Scientist: The target is a cytochrome c domain-containing protein from Gammaproteobacteria incertae sedis: MAVKKSRSGESVYTASCAGCHSIGVAGAPKFGNKADWASRLKRGMEDLVRVAIAGKGAMPPKGTCGTCSADELRAAIEHMTK

The starting design is an 87-residue minibinder: SPAIEIRALRFFAYHWSRNINLAIELGVENSPDTKEFMNDVDSLLSDFDKKMKKAGSDAERLRIMRKSERRFERISRRFLRKILAKQ

Predicted structure:
Amino acid sequence: MAVKKSRSGESVYTASCAGCHSIGVAGAPKFGNKADWASRLKRGMEDLVRVAIAGKGAMPPKGTCGTCSADELRAAIEHMTK
Amino acid sequence: SPAIEIRALRFFAYHWSRNINLAIELGVENSPDTKEFMNDVDSLLSDFDKKMKKAGSDAERLRIMRKSERRFERISRRFLRKILAKQ
């Protein structure tokens, strides 16, 4: 459904990202682990969003969320990096 | 070869997401059945990750992948039976 408002980062994380990012499978940066995310954040949030859209290794494109916008993916990354 | 591990992890991610999105659609994402499913998959993925790190050959990686995919399918079927039976 074309959504008239953005899904929250928590909602997107729960629905699409948590399966791998909750426990850090295969080197996935772990939810809420500042050390895991620190080096990746040095590259910038926009780079992280681009990588999430394209997918990388075991991480599928958009983390499997085909309907997610870039803003929704950014919100999910922000939720994981707090 | 990392391709075997990557293929398996993408399989788990896709099917995990499909199951959780069904739970959300049915309004049961916070139910004990859904929490059990998530915990079972966490255990499977932790075990998978440990075994893949120790694997010394592609033949061994393929065995790990096949066993883990079968375990995931069993976990999935049990979960889906439970949440659909309550509809």
């Amino acid at each position: 459904m074309a959504v008239k408002k953005s899904r929250s980062g928590e909602s997107v994380y729960t629905a699409s990202c948590a399966g791998c990012h909750s426990i850090g499978v295969a080197g996935a940066p772990k939810f809420g682990n500042k050390a895991d995310w620190a080096s990746r954040l040095k590259r910038g949030m926009e780079d992280l969003v681009r990588v999430a859209i394209a997918g990388k290794g075991a991480m599928p494109p958009k983390g499997t969320c085909g309907t997610c916008s870039a803003d929704e993916l950014r919100a999910a990354i922000e939720h994981m990096t707090k | 070869s990392p391709a075997i591990e990557i293929r398996a992890l993408r399989f788990f991610a896709y099917h995990w997401s499909r199951n959780i999105n069904l739970a959300i659609e049915l309004g049961v994402e916070n139910s004990p059945d859904t929490k059990e499913f998530m915990n079972d998959v966490d255990s499977l993925l932790s075990d998978f990750d440990k075994k893949m790190k120790k694997a010394g050959s592609d033949a061994e990686r393929l065995r790990i992948m096949r066993k883990s995919e079968r375990r995931f399918e069993r976990i999935s079927r049990r979960f889906l039976r439970k949440i659909l039976a309550k509809q």

How does it sit?

Colleague: The structures and binding changes here are all computed, not measured. On binder helix 1, I6, L9, R10 and A13 lie along the target's G57 to P60 loop, while W16, S17 and I24 meet the target helix around A15. On helix 2, D42 rests against target I23, and D49 hydrogen-bonds to the backbone of target A26.

Scientist: What's the likely effect of mutating the binder from A to K at position 13?

Colleague: Likely a large loss in binding. A13 sits against target P60, and the mutant cannot be placed reliably. A long, charged lysine probably doesn't fit there.

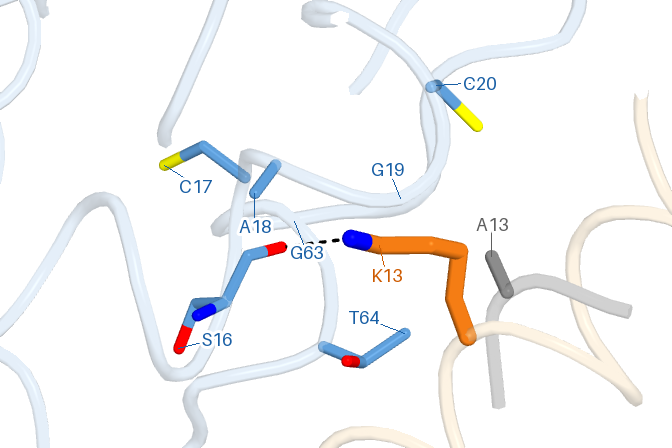
A to K at position 13, old side chain gray and new orange, with target residues including S16, G19 and T64 in blue. Only one of the repeated predictions is pictured each time, with dashes for its possible hydrogen bonds; the description keeps to bonds found in a majority of the models.

Scientist: Is Y to W at position 14 expected to keep, gain or lose binding?

Colleague: Likely to keep it. The larger ring on helix 1 leans more fully on target T64, but binder S17 loses its packing there. The shifts may offset each other, and the mutation is dropped.

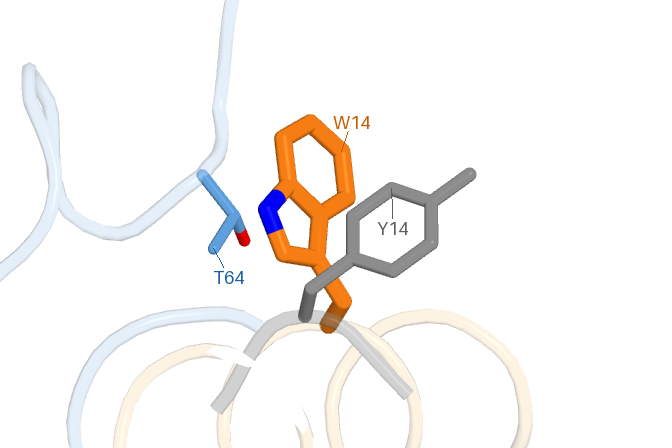
Y to W at position 14, beside target T64.

Scientist: Does a mutant with I to P at position 6, I to E at 24 and L to M at 45 lose affinity?

Colleague: Yes, predicted affinity falls. I6 covers target G57 and A58, I24 covers target A15, and L45 skims target G19, I23 and V25. The new pose is uncertain, but proline may disturb helix 1, and glutamate replaces a nonpolar contact.

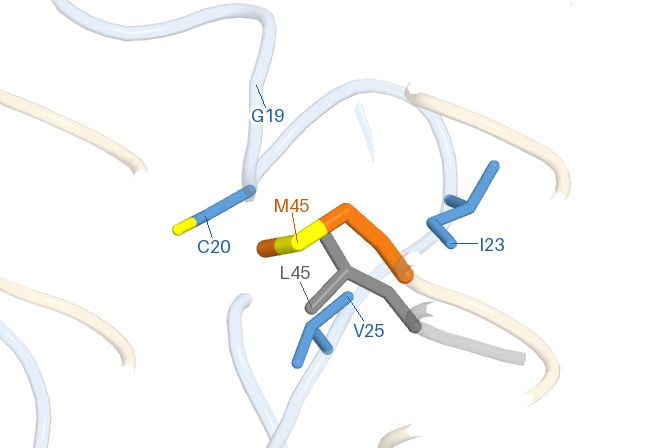
L to M at position 45, near target G19, I23 and V25.

Scientist: If the parent sequence acquires E to H at position 5 and R to K at 10, which way does binding move?

Colleague: Sharply downward, most likely, with no dependable pose. E5 only grazes target A26, whereas R10 hydrogen-bonds to the backbone of target G57 and M59. I suspect lysine cannot bridge them as arginine's forked tip does, though neither mutation is isolated.

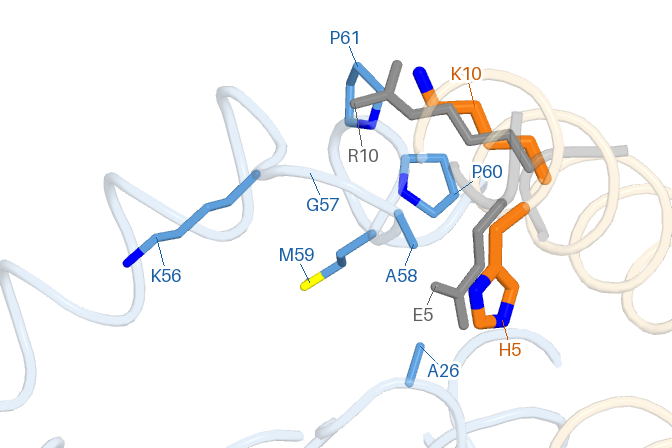
R to K at position 10 and E to H at 5, with target A26 and K56 to P61.

Scientist: Is the binder worse after E to M at position 5 and S to F at 46?

Colleague: Yes, it is predicted to bind worse. E5 and S46 only brush target A26 and I23, respectively. Phenylalanine might crowd helix 2 against that loop, but no trustworthy pose shows it.

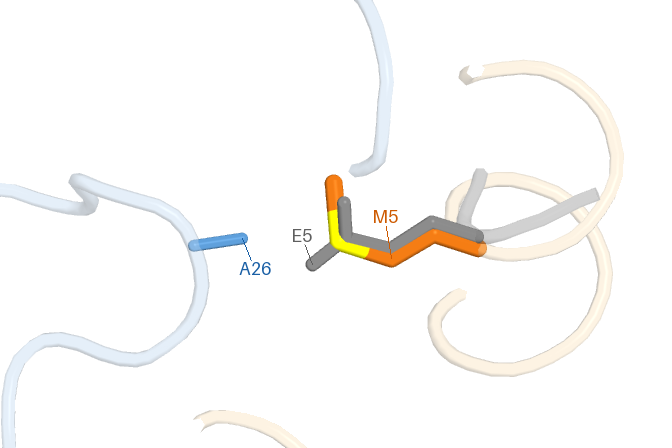
E to M at position 5, beside target A26.

Scientist: What's the likely effect of E to A at position 5, S to L at 17 and N to V at 21?

Colleague: Likely a large loss, with the placement unresolved. E5 and N21 are peripheral, but S17 hydrogen-bonds to target T64 and the backbone of target A15. Leucine lacks its hydroxyl, which may contribute.

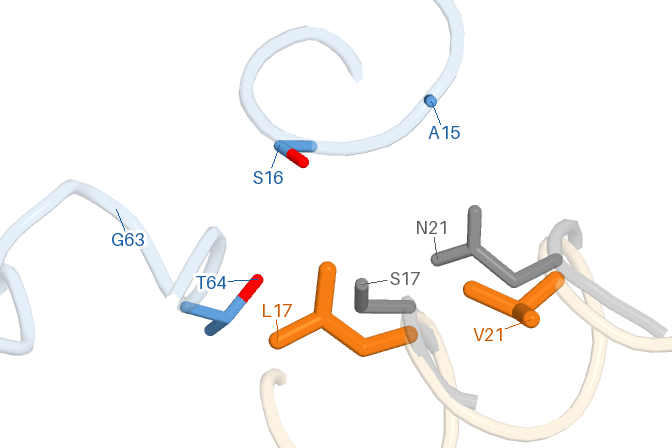
S to L at position 17 and N to V at 21, overlaid on the parent's pose near target A15, S16 and T64.

Scientist: Should I to L at position 20 keep, gain or lose binding?

Colleague: Likely keep it. Leucine nestles closer to target T14 and A15, while binder S17 loses packing against target T64. The similar side chains seem interchangeable here, and the parent sequence stays.

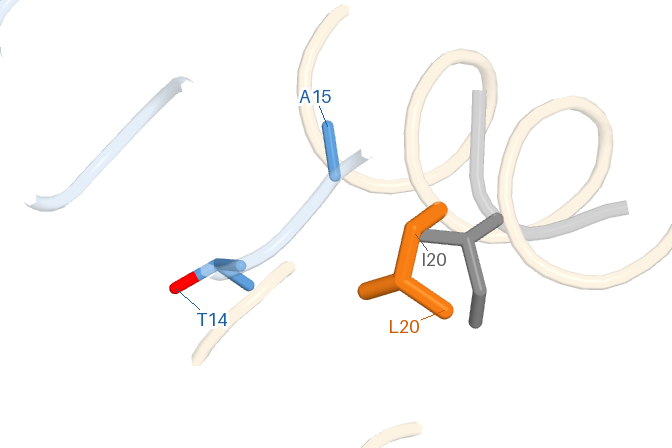
I to L at position 20, with target T14 and A15.

Scientist: Does I to F at position 24 cost affinity?

Colleague: No, it gains predicted affinity. Isoleucine reaches only target A15, whereas phenylalanine spreads across S11, T14 and A15, its broad ring plausibly suiting those small side chains. Binder W16 also gains a hydrogen bond to the backbone of target T14. This becomes the parent sequence.

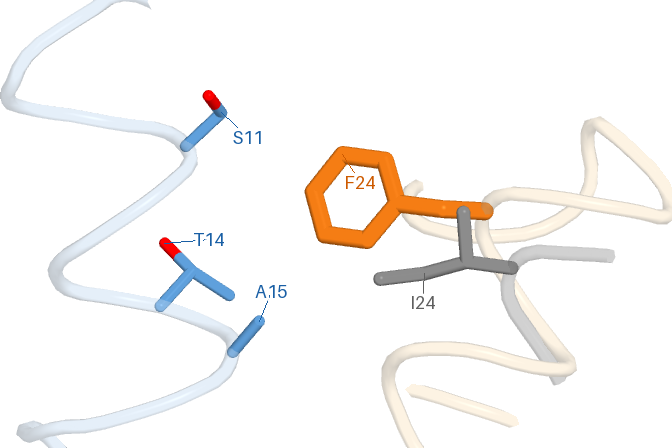
I to F at position 24, with target S11, T14 and A15.

Scientist: Suppose it acquires N to K at position 21 and S to M at 46. Where does binding go?

Colleague: Far downward, most likely. N21 lightly meets target A15, as S46 does target I23. Longer side chains may crowd these spots, but without a reliable pose the cause stays open.

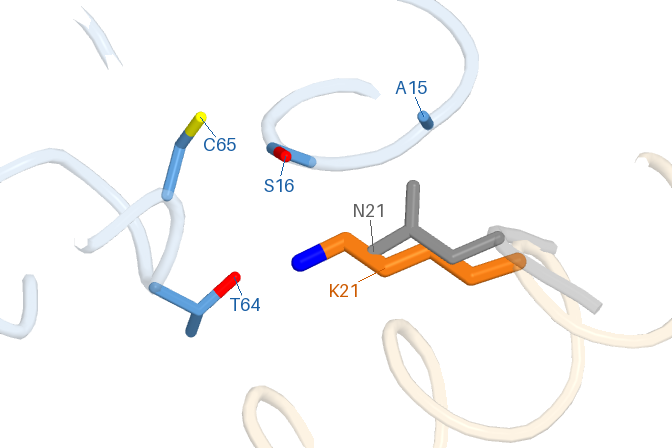
N to K at position 21, near target A15, S16 and T64.

Scientist: Is it a worse binder after R to K at position 10, L to I at 45 and D to L at 49?

Colleague: Yes, much worse in the prediction, with no settled pose. R10 bonds to the backbone of target G57, L45 contacts target V25, and D49 bonds to the backbone of target A26. Leucine's side chain cannot replace that last bond, though any of these mutations could matter.

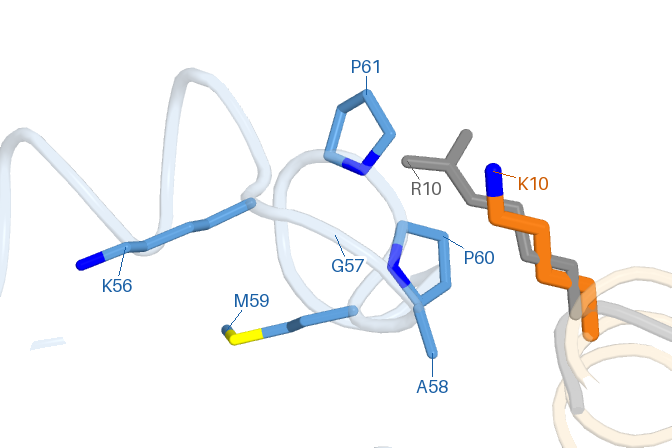
R to K at position 10, beside target K56 to P61.

Scientist: What's the likely effect of W to F at position 16 and D to E at 49?

Colleague: Likely a large loss. W16 covers target A18 and G19, and phenylalanine lacks its ring NH for bonding to target T14. Glutamate lengthens the reach toward target A26. The new contacts are too uncertain to assign blame.

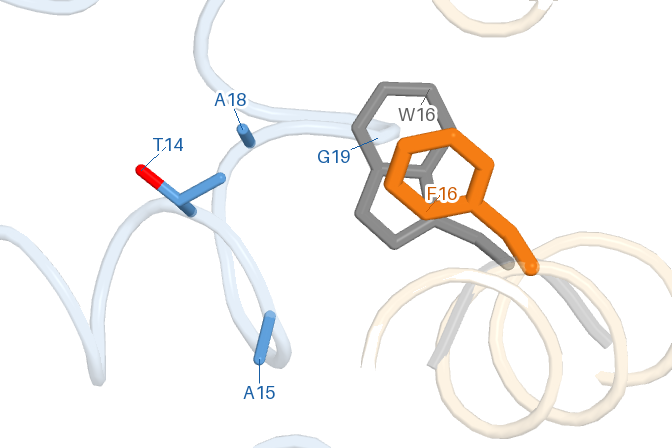
W to F at position 16, overlaid on the parent's pose near target T14, A18 and G19.

Scientist: Would F to E at position 24 keep, gain or lose binding?

Colleague: Likely lose a great deal, and no clear pose emerges. The ring covering target S11, T14 and A15 gives way to a charge that is presumably costly to bury.

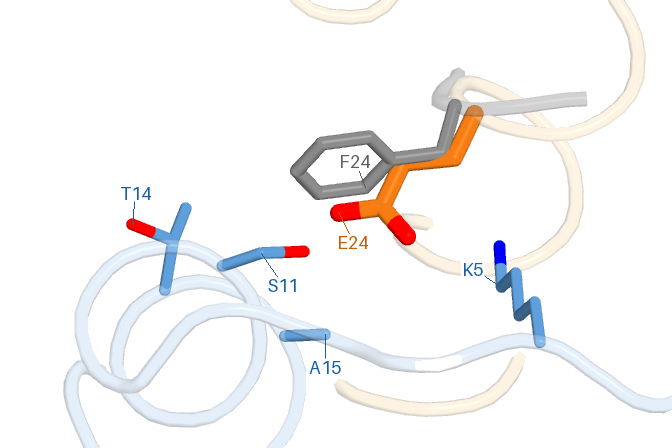
F to E at position 24, with target K5, S11, T14 and A15.

Scientist: Is affinity lost with L to V at position 9 and D to N at 42?

Colleague: No, predicted affinity rises greatly, and both carry forward. V9 keeps leucine's contacts with target V25 and A58. N42 loses aspartate's hydrogen bond to target S22 but stays against target I23, where binder L45 now joins it. A smaller side chain or one less charge may ease the fit, but the contacts don't say which.

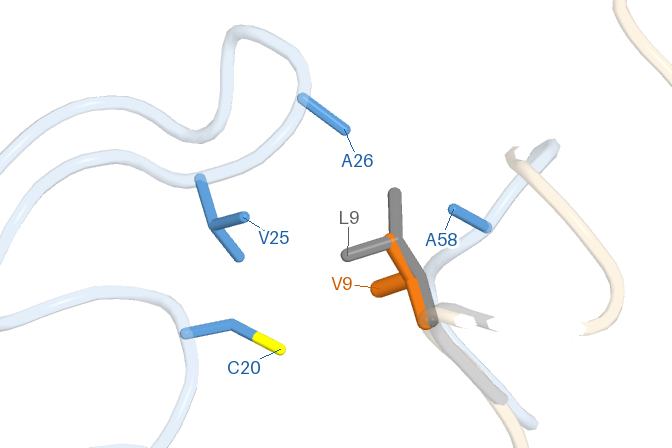
L to V at position 9, near target V25, A26 and A58.

Scientist: If this parent sequence takes R to L at position 10, F to I at 24 and F to I at 48, which way does binding move?

Colleague: Steeply downward, most likely. L10 still meets target P60 but loses the backbone bonds to G57 and M59. I24 scarcely reaches target A15, and I48 lets go of target V25. The damage may well be shared.

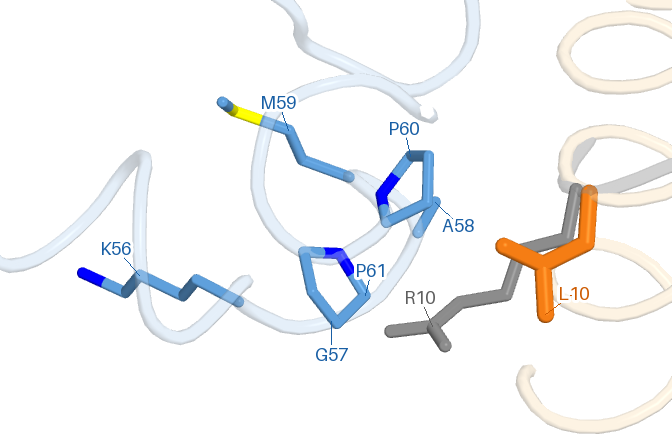
R to L at position 10, beside target K56 to P61.

Scientist: Is the binder worse after K to R at position 82?

Colleague: No, it is expected to bind about the same. Neither side chain steadily reaches the target from helix 3, and K82 stays.

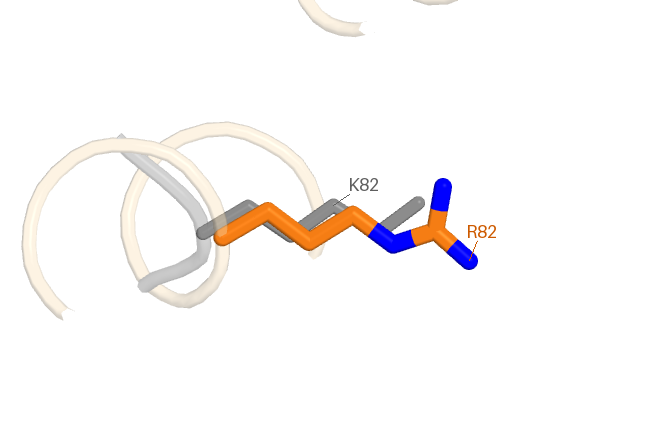
K to R at position 82, with no target residue close enough to draw.

Scientist: What's the likely effect of F to Y at position 24, L to Y at 45 and F to M at 48?

Colleague: Likely a large loss. Y45 adds contact with target G19 and V25, but Y24 loses target A15, M48 leaves target V25, and binder D49 loses its bond to target A26. The bulk at 45 may displace its neighbours.

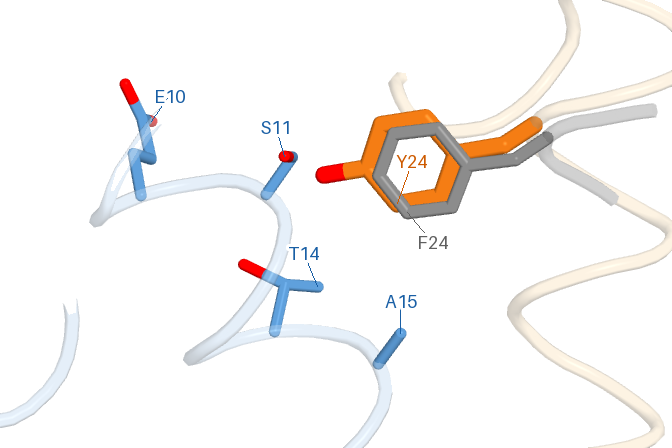
F to Y at position 24, with target E10, S11, T14 and A15.

Scientist: Should N to R at position 42, D to E at 49 and L to E at 62 keep, gain or lose binding?

Colleague: Likely lose much of it, which the contacts don't explain. R42 adds a hydrogen bond to target S22, and E49 retains target V25 and A26. Position 62 on helix 3 has no steady target contact, so a charge there might instead unsettle the fold.

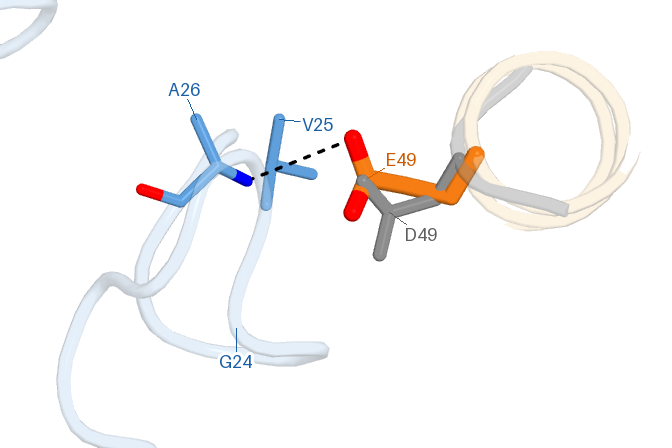
D to E at position 49, with target G24, V25 and A26.

Scientist: Does affinity drop with H to E at position 15, I to L at 20 and S to A at 46?

Colleague: No, predicted affinity improves, and all three carry forward. The contacts offer no clear reason. Position 15 stays off the interface, L20 keeps target A15 but loses T14, and A46, like serine, just skims target I23.

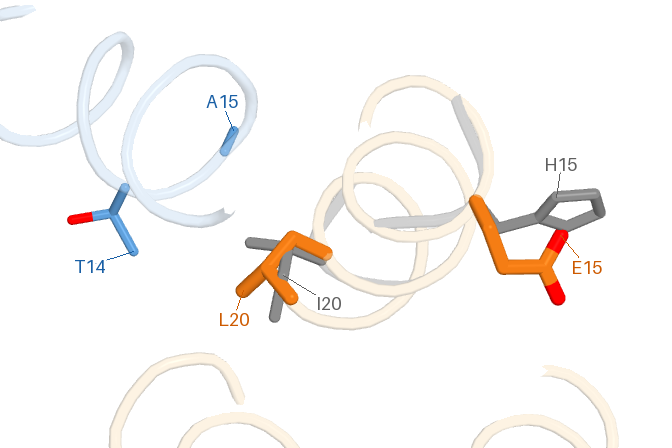
I to L at position 20 and H to E at 15, with target T14 and A15.

Scientist: If the parent sequence acquires M to S at position 38, where does binding go?

Colleague: Far downward, most likely, leaving the pose in doubt. M38's faint contact with target T14 hardly explains that. Perhaps methionine braces helix 2 within the binder in a way that small, polar serine cannot.

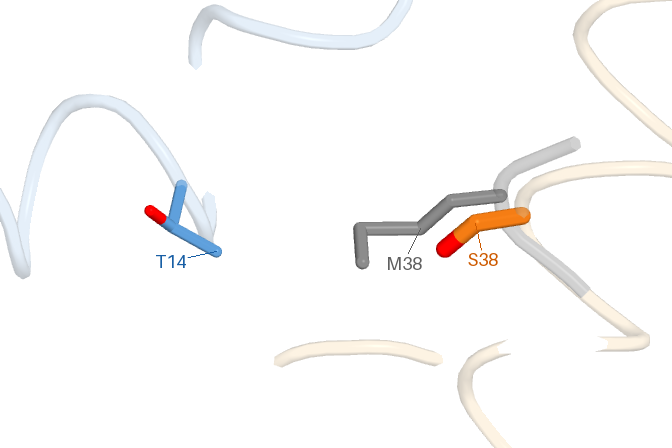
M to S at position 38, near target T14.

Scientist: Which design comes out best?

Colleague: The one carrying V9, E15, L20, F24, N42 and A46, with a confident interface and predicted binding far above the start: SPAIEIRAVRFFAYEWSRNLNLAFELGVENSPDTKEFMNDVNSLLADFDKKMKKAGSDAERLRIMRKSERRFERISRRFLRKILAKQ

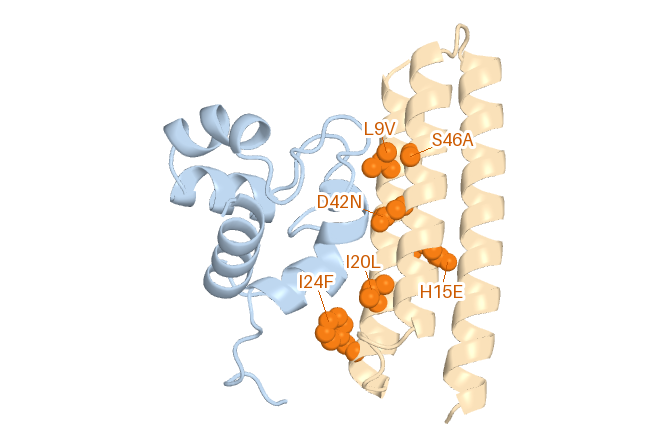
The final complex, target pale blue and binder pale orange, with side chains that differ from the start as orange spheres.

Scientist: So what does this target want from a binder?

Colleague: The predictions favor hydrogen bonds to its backbone, from binder R10 to target G57 and M59, W16 to target T14, and D49 to target A26, plus S17's hydroxyl at target T64. Around these they favor nonpolar contact: I6 and V9 against target A58, a small A13 against target P60, and L45 and F48 against target I23 and V25. F24 across the target helix is the only gain isolated by a single mutation. V9 with neutral N42, and E15 with L20 and A46, are favored only as groups.

They disfavor lysine at binder position 13, glutamate at 24 and serine at 38. Combined mutants also suggest, less directly, avoiding replacements for R10, W16, S17, F48 or D49, and extra bulk at 45 or 46.